# Reviewing a minibinder against a Leptolyngbya boryana transport-associated protein

The binder covered a helix on the target, together with nearby loop and strand residues. This surface had a charged, polar end, a largely hydrophobic middle and an exposed tryptophan. The target was a transport-associated protein from Leptolyngbya boryana, possibly just one domain of it.

Target sequence: MTSSLLSKIPPERVGLTGEYDHSGLAKRVLQAFQAEFSSEELEGVRVTQRGKIVVLLGSVADDHMLARLVWIALRAEGAIGVETTGIRLK

Starting binder, 89 residues: MREIRRFERRFKRLRRKLNRKGYPKLGRNVIKLFRFMVSPSGSSRRRRERRRLFTIIVVEMASNPRLKKIEKEFMDLIFELLDFLRRRR

Predicted starting complex, target first:
């Protein structure tokens, strides 16, 4: 368990093991995707961040998958938004 | 189709809840999204607009604690409709 109170790391900069990571939000979002989707389903999907905004890039199979990715991303600690302008449907 | 009308009534109920809570613009966007989702149009521009509208709606609901229950209802409804539409293809 990571304690942000002890380290004062901004939530969007908390890495996978609780360390400071400039891309921590993006990495945690990708990890959450990997818990719900196979590597084949996620092929071509990239996750980055602009501060507290999760940015999704690449391609997804359909609108159902995209809606799930957006929903998962918004649940990540430190996220206040999601951008999907860089996503295409296959 | 009988199922599409049932979905429409559920989306309209969501809009009425949003109106009562003081978010009529969000309610209009929810109905606009429903119309986009059930439209036969397949243009890439139309699909991009639909995705943008969905993202705007869900971000606005997620950022507002007063809308937590409505957000869950909206997402459940979205997934049910998407699953229904996928089965018909």

Nothing was measured in a lab: every structure and every effect described here was computed.

The binder initially met the target through its third and fourth helices. In each round, a script made replacements in the template, meaning the best binder so far, and the result was compared with that template.

## Round 1: p.Arg51Ile and p.Glu71Asp

Binder Arg51, in helix 3, lay against target Leu66, while Glu71, in helix 4, rested on target Trp71. With isoleucine and aspartate in their places, predicted binding was essentially unchanged, and the template stayed.

Ile51 touched target Leu66 and Leu89, and Asp71 formed a salt bridge with target Arg75, but binder Val58 lost contact with the tryptophan. Gains and losses may have cancelled out.

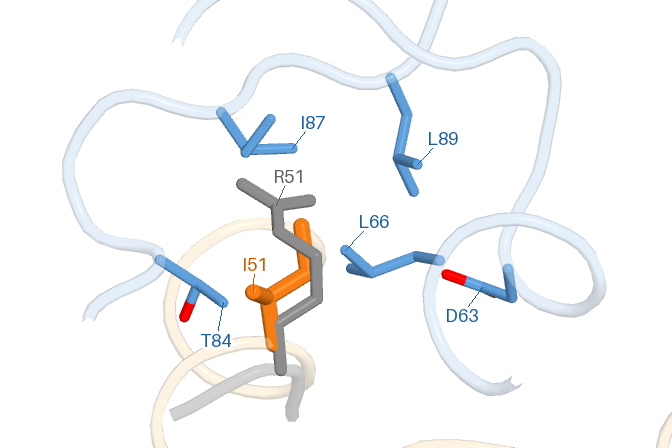
The p.Arg51Ile replacement, with the old side chain in gray, the new one in orange, and target Asp63, Leu66, Thr84, Ile87 and Leu89 in blue. Dashes in these pictures mark polar contacts in a single prediction; the text counts only contacts that most of the models share.

## Round 2: p.Arg50Lys, p.Thr55Asp and p.Leu82Asn

Binder Arg50 formed a salt bridge with target Asp63, Thr55 grazed target Val82 and Thr84, and Leu82 leaned on target Asp63 and His64. The predicted effect of replacing all three was strongly negative, and none was kept.

The complex could not be modelled reliably. A carboxylate beside the target's valine, or the loss of leucine's nonpolar surface, could have been costly, but the replacements could not be judged separately.

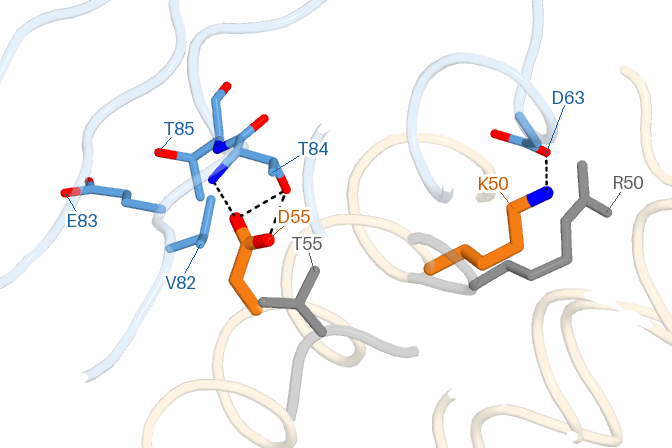
The p.Thr55Asp and p.Arg50Lys replacements, with target Asp63, Val82, Glu83, Thr84 and Thr85.

## Round 3: p.Ser63Asn

Binder Ser63, in helix 3, had no consistent contact with the target. With asparagine there, predicted affinity was much higher, and this design became the template.

Asn63 hydrogen-bonded to the backbone of target Ile80 and nestled against that loop residue. Its longer side chain probably reached a backbone group that serine could not. As the only replacement, it could be credited with the gain.

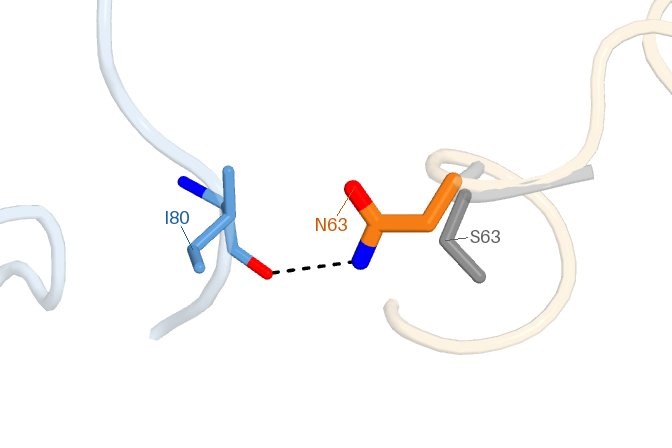
The p.Ser63Asn replacement beside target Ile80.

## Round 4: p.Phe79Tyr and p.Arg86Lys

In helix 4, binder Phe79 sat against target His64, Ala67 and Arg68. Binder Arg86 paired with target Asp62 and both touched and hydrogen-bonded to His64. Predicted binding was sharply reduced, so the template was retained.

Tyr79 still met Ala67 and Arg68, and Lys86 kept the salt bridge, but neither engaged His64. Losing the histidine may have mattered, as may the burden of accommodating tyrosine's hydroxyl. This round could not apportion the loss.

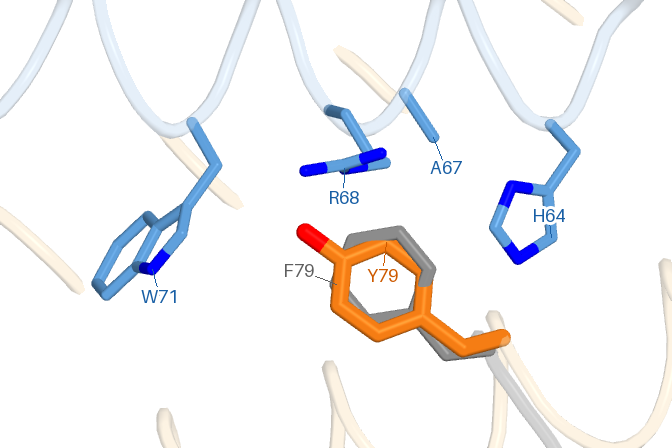
The p.Phe79Tyr replacement, with target His64, Ala67, Arg68 and Trp71.

## Round 5: p.Arg50Leu and p.Glu71Lys

Both old residues formed salt bridges in the template, binder Arg50 with target Asp63 and binder Glu71 with target Arg75. Predicted affinity was far lower after the replacements, which were discarded.

No dependable binding arrangement emerged. Leucine cannot pair with an aspartate, and lysine would bring positive charge near the target's arginine, so either change could have contributed.

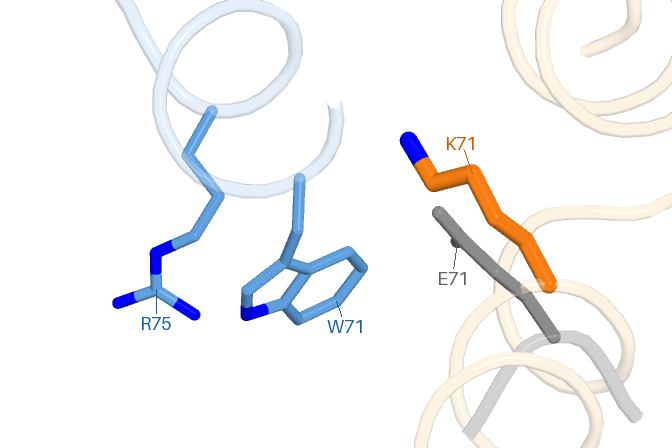
The p.Glu71Lys replacement, with target Trp71 and Arg75.

## Round 6: p.Val59Thr and p.Leu85Asn

Binder Val59, in helix 3, contacted target Leu74 and Gly81, whereas Leu85, in helix 4, had no steady partner on the target. The predicted effect was positive, and both replacements entered the template.

Thr59 kept Leu74 but not Gly81, Asn85 remained out of contact, and binder Glu71 gained a hydrogen bond to target Trp71. Threonine is close to valine in shape, so a small shift in fit may have enabled that bond. Neither replacement was tested alone.

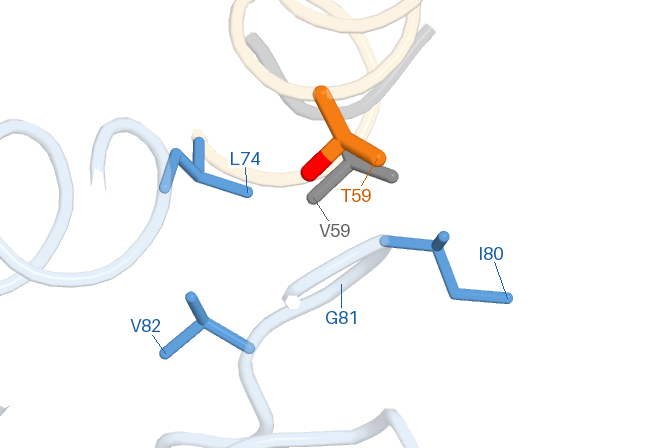
The p.Val59Thr replacement, with target Leu74, Ile80, Gly81 and Val82.

## Round 7: p.Ser41Asp, p.Lys72Glu and p.Arg86Lys

Binder Ser41 lay in a loop without regular target contact, Lys72 brushed target Trp71, and Arg86 paired with target Asp62 while resting on His64. Predicted binding was improved, and all three replacements were carried forward.

Asp41 stayed clear of the target, Glu72 only brushed the tryptophan, and Lys86 kept the salt bridge alone. These contacts did not explain the gain. Reducing the binder's large positive charge may have helped near the target's arginines. Lysine's acceptability here also cast suspicion on Tyr79 in round 4, although the templates differed.

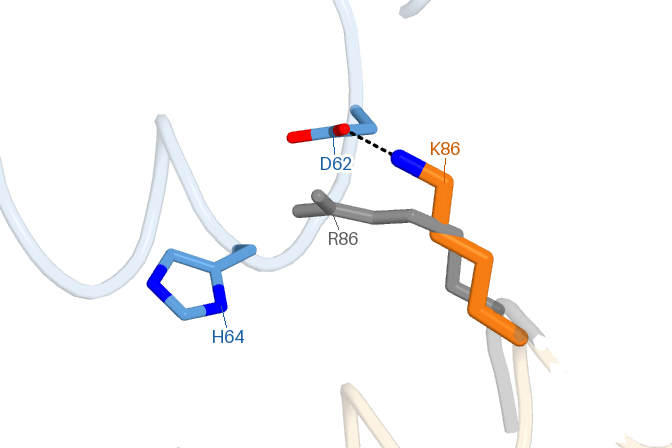
The p.Arg86Lys replacement, with target Asp62 and His64.

## Round 8: p.Thr59Ile and p.Glu71Gln

Binder Thr59 rested on target Leu74, and binder Glu71 hydrogen-bonded to target Trp71. This pair had a strongly negative predicted effect and was dropped.

Ile59 only skimmed target Val82, while Gln71 lost the hydrogen bond and scarcely reached Leu74. Binder Ala62 also came away from Leu74. The larger isoleucine may have displaced helix 3, or the neutral amide may have held the tryptophan less well than a carboxylate.

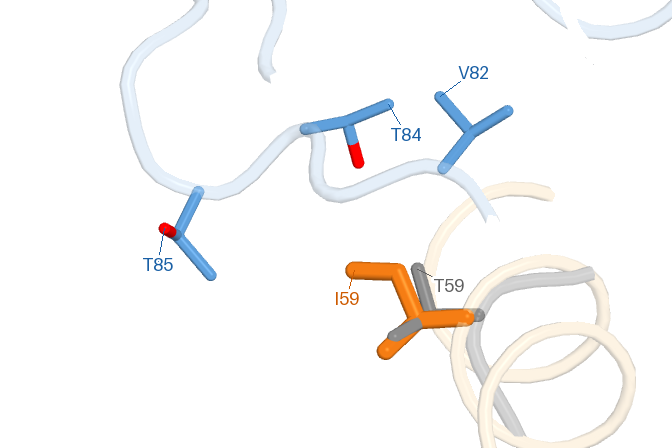
The p.Thr59Ile replacement, with the old binder laid onto the new pose and target Val82, Thr84 and Thr85 drawn.

## Round 9: p.Glu71Arg

The template's Glu71, hydrogen-bonded to target Trp71, was now replaced on its own. Predicted affinity was much lower, and glutamate stayed.

Arg71 lay against the tryptophan without the hydrogen bond, and binder Arg51 lost its bond to the backbone of target Ile87. Arginine cannot accept a hydrogen bond from the indole NH and might be repelled by target Arg75. A preference for an acid would fit the aspartate, lysine and glutamine rounds too.

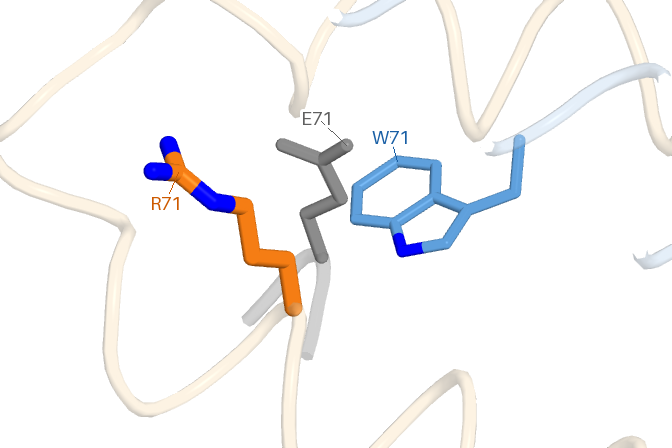
The p.Glu71Arg replacement beside target Trp71.

## Round 10: p.Asn19Glu, p.Phe79Tyr and p.Arg89Gln

Binder Asn19, in helix 1, and the terminal Arg89 made no lasting target contacts. Binder Phe79 fitted against target His64, Ala67, Arg68 and Trp71. Predicted binding was reduced, leaving the template as it was.

Tyr79 kept the same partners, and Glu19 and Gln89 gained none, so the contacts offered no explanation. Tyrosine had again accompanied a loss, suggesting an unwelcome hydroxyl, but it was never tested alone.

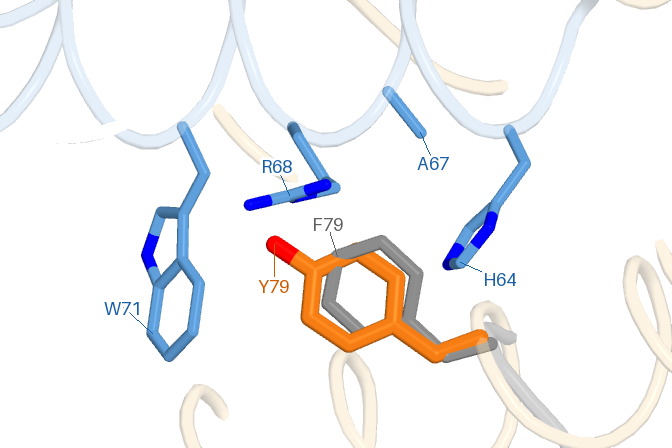
The p.Phe79Tyr replacement among target His64, Ala67, Arg68 and Trp71.

## Round 11: p.Arg9Lys

Binder Arg9 sat in helix 1, away from the target. Lysine left predicted affinity about the same and was not adopted.

Lys9 made no steady contact either. Preserving the charge at a site outside the interface probably changed little that the target could sense.

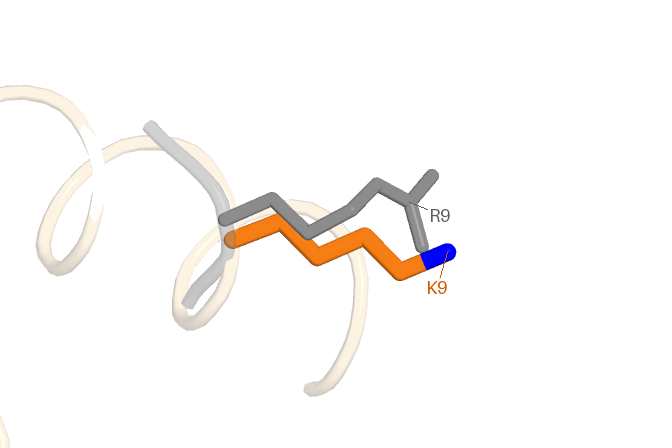
The p.Arg9Lys replacement, with no target residue close enough to be drawn.

## Round 12: p.Ile31Met and p.Val58Ala

Binder Ile31, in helix 2, had no stable target contact, while Val58, in helix 3, pressed against target Leu74. The predicted effect was negative, and the template stood.

Met31 remained off the interface, and Ala58 hardly reached Leu74. Trimming valine to a methyl group probably loosened the hydrophobic fit, though an effect of methionine on the binder's fold could not be excluded.

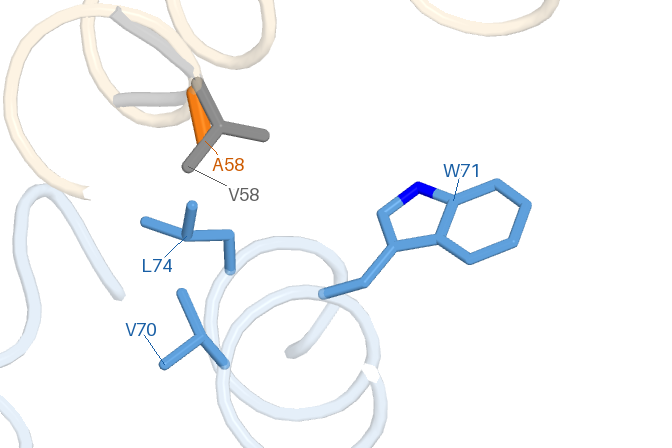
The p.Val58Ala replacement, with target Val70, Trp71 and Leu74.

## Round 13: p.Asn19Glu, p.Arg35Glu and p.Phe79Arg

Neither binder Asn19 nor Arg35, in helix 2, consistently touched the target. Binder Phe79 lay among target His64, Ala67, Arg68 and Trp71. Predicted binding was greatly reduced, and the design was set aside.

Its placement on the target was too uncertain to read contacts. The likeliest cause was exchanging a well-packed ring for a positive charge near target Arg68, although the two glutamates may have contributed.

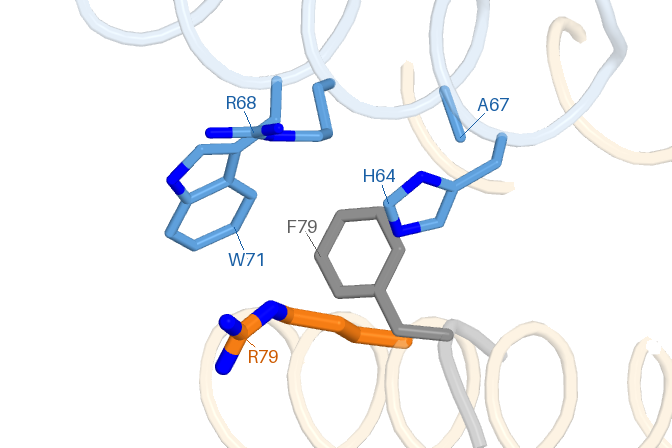
The p.Phe79Arg replacement, with target His64, Ala67, Arg68 and Trp71.

## Round 14: p.Asn63Gln, p.Met75Ile and p.Leu82Phe

Binder Asn63 bonded to the backbone of target Ile80, Met75 rested on target Trp71, and Leu82 touched target Asp63. Predicted affinity came out far lower, and nothing was carried forward.

Gln63 and Ile75 kept their partners, and Phe82 spread across target Asp63, His64 and Ala67. However, binder Glu71 and Phe79 lost their interactions with Trp71, and binder Asp83 lost its hydrogen bond to His64. The bulkier ring or the branched isoleucine may have shifted helix 4.

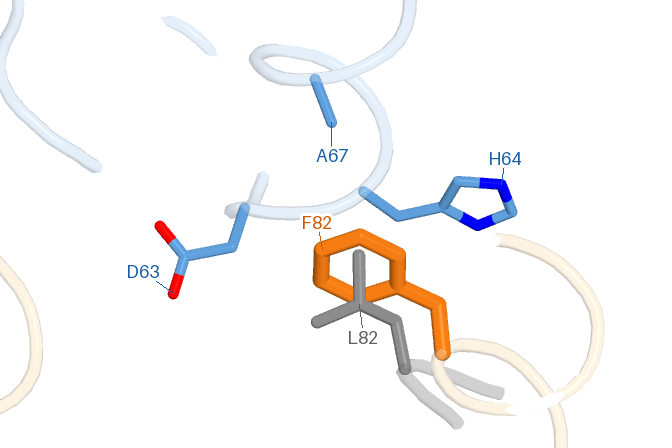
The p.Leu82Phe replacement, with target Asp63, His64 and Ala67.

## Round 15: p.Thr55Phe, p.Asn63Ile and p.Asp83His

Binder Thr55 lightly touched target Val82 and Thr84. Binder Asn63 and Asp83 hydrogen-bonded to the target's Ile80 backbone and His64, respectively. Together, the replacements had a large negative predicted effect and were rejected.

No convincing complex was obtained. Isoleucine's side chain cannot hydrogen-bond, histidine removed an acidic partner for His64, and phenylalanine may have crowded the target's strand. Any of these could have been responsible.

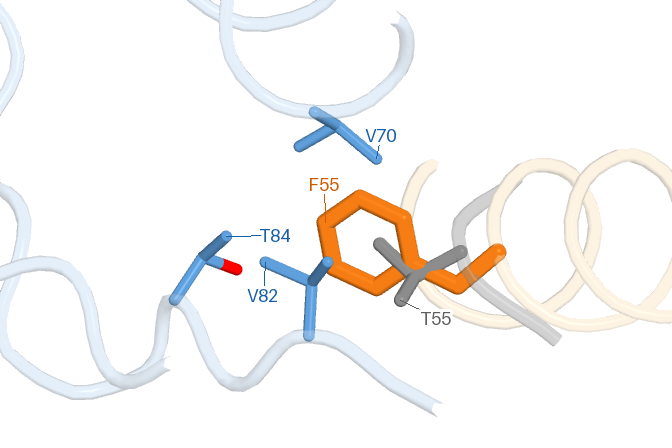
The p.Thr55Phe replacement, with target Val70, Val82 and Thr84.

## Round 16: p.Thr59Ile, p.Met75Leu and p.Leu82Arg

Binder Thr59, Met75 and Leu82 lay against target Leu74, Trp71 and Asp63, respectively. Predicted binding was severely reduced, and the template was kept.

The binder's position could not be established, so there was no evidence that Arg82 paired with the nearby target aspartates. Ile59 had also featured in round 8's loss, hinting at limited room, but the accompanying replacements left the cause open.

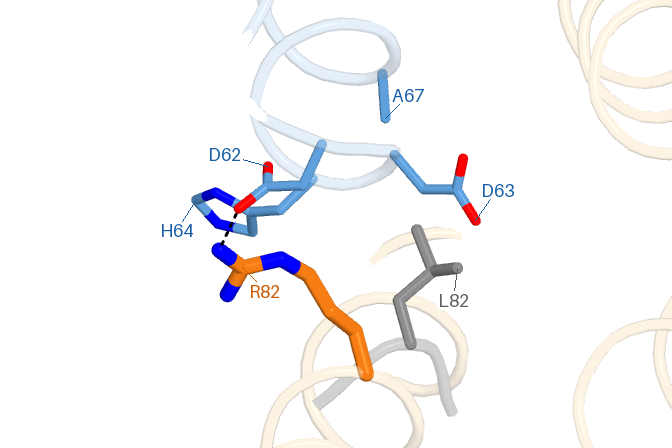
The p.Leu82Arg replacement, with target Asp62, Asp63, His64 and Ala67.

## The best design and what the target wants

The best design came from round 7 and carried p.Ser41Asp, p.Val59Thr, p.Ser63Asn, p.Lys72Glu, p.Leu85Asn and p.Arg86Lys. Its interface was modelled with confidence, and its predicted affinity was much higher than the starting binder's.

Final sequence: MREIRRFERRFKRLRRKLNRKGYPKLGRNVIKLFRFMVSPDGSSRRRRERRRLFTIIVTEMANNPRLKKIEEEFMDLIFELLDFNKRRR

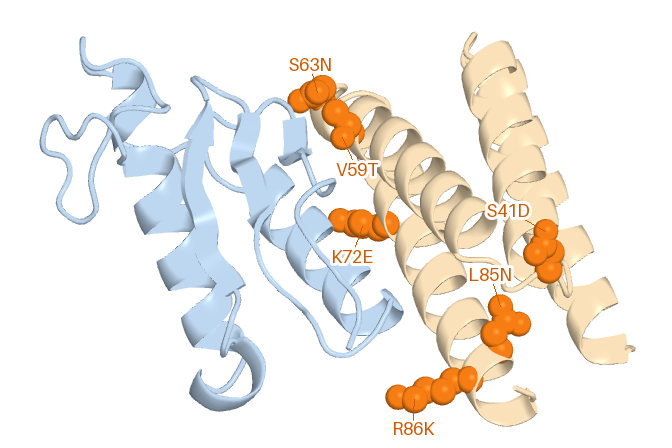
The whole final complex, with the target in pale blue, the binder in pale orange, and side chains that differ from the start as orange spheres.

The predictions favored a hydrophobic center. Binder Phe54 covered target Ala67 and Val70, while Val58, Thr59 and Ala62 gathered around target Leu74. Binder Met75 and Phe79 met target Trp71, with Phe79 also spanning His64, Ala67 and Arg68, and binder Leu82 rested on target Asp63.

Around that center, they favored well-placed polar groups. The clearest evidence supported asparagine at binder position 63, reaching the target's Ile80 backbone, and an acid at position 71, near target Trp71 and Arg75. Binder Asp83 bonded to target His64, Lys86 paired with target Asp62, and Arg51 linked target Leu66 with the Ile87 backbone.

The predictions argued most directly against positive charge at binder position 71. On weaker evidence from combined replacements, they also disfavored tyrosine or arginine at 79, alanine at 58, isoleucine at 59, and the departures tried from Arg50, Thr55, Met75 and Leu82. Extra contact at one position was of little use when the established hydrogen bonds were lost elsewhere.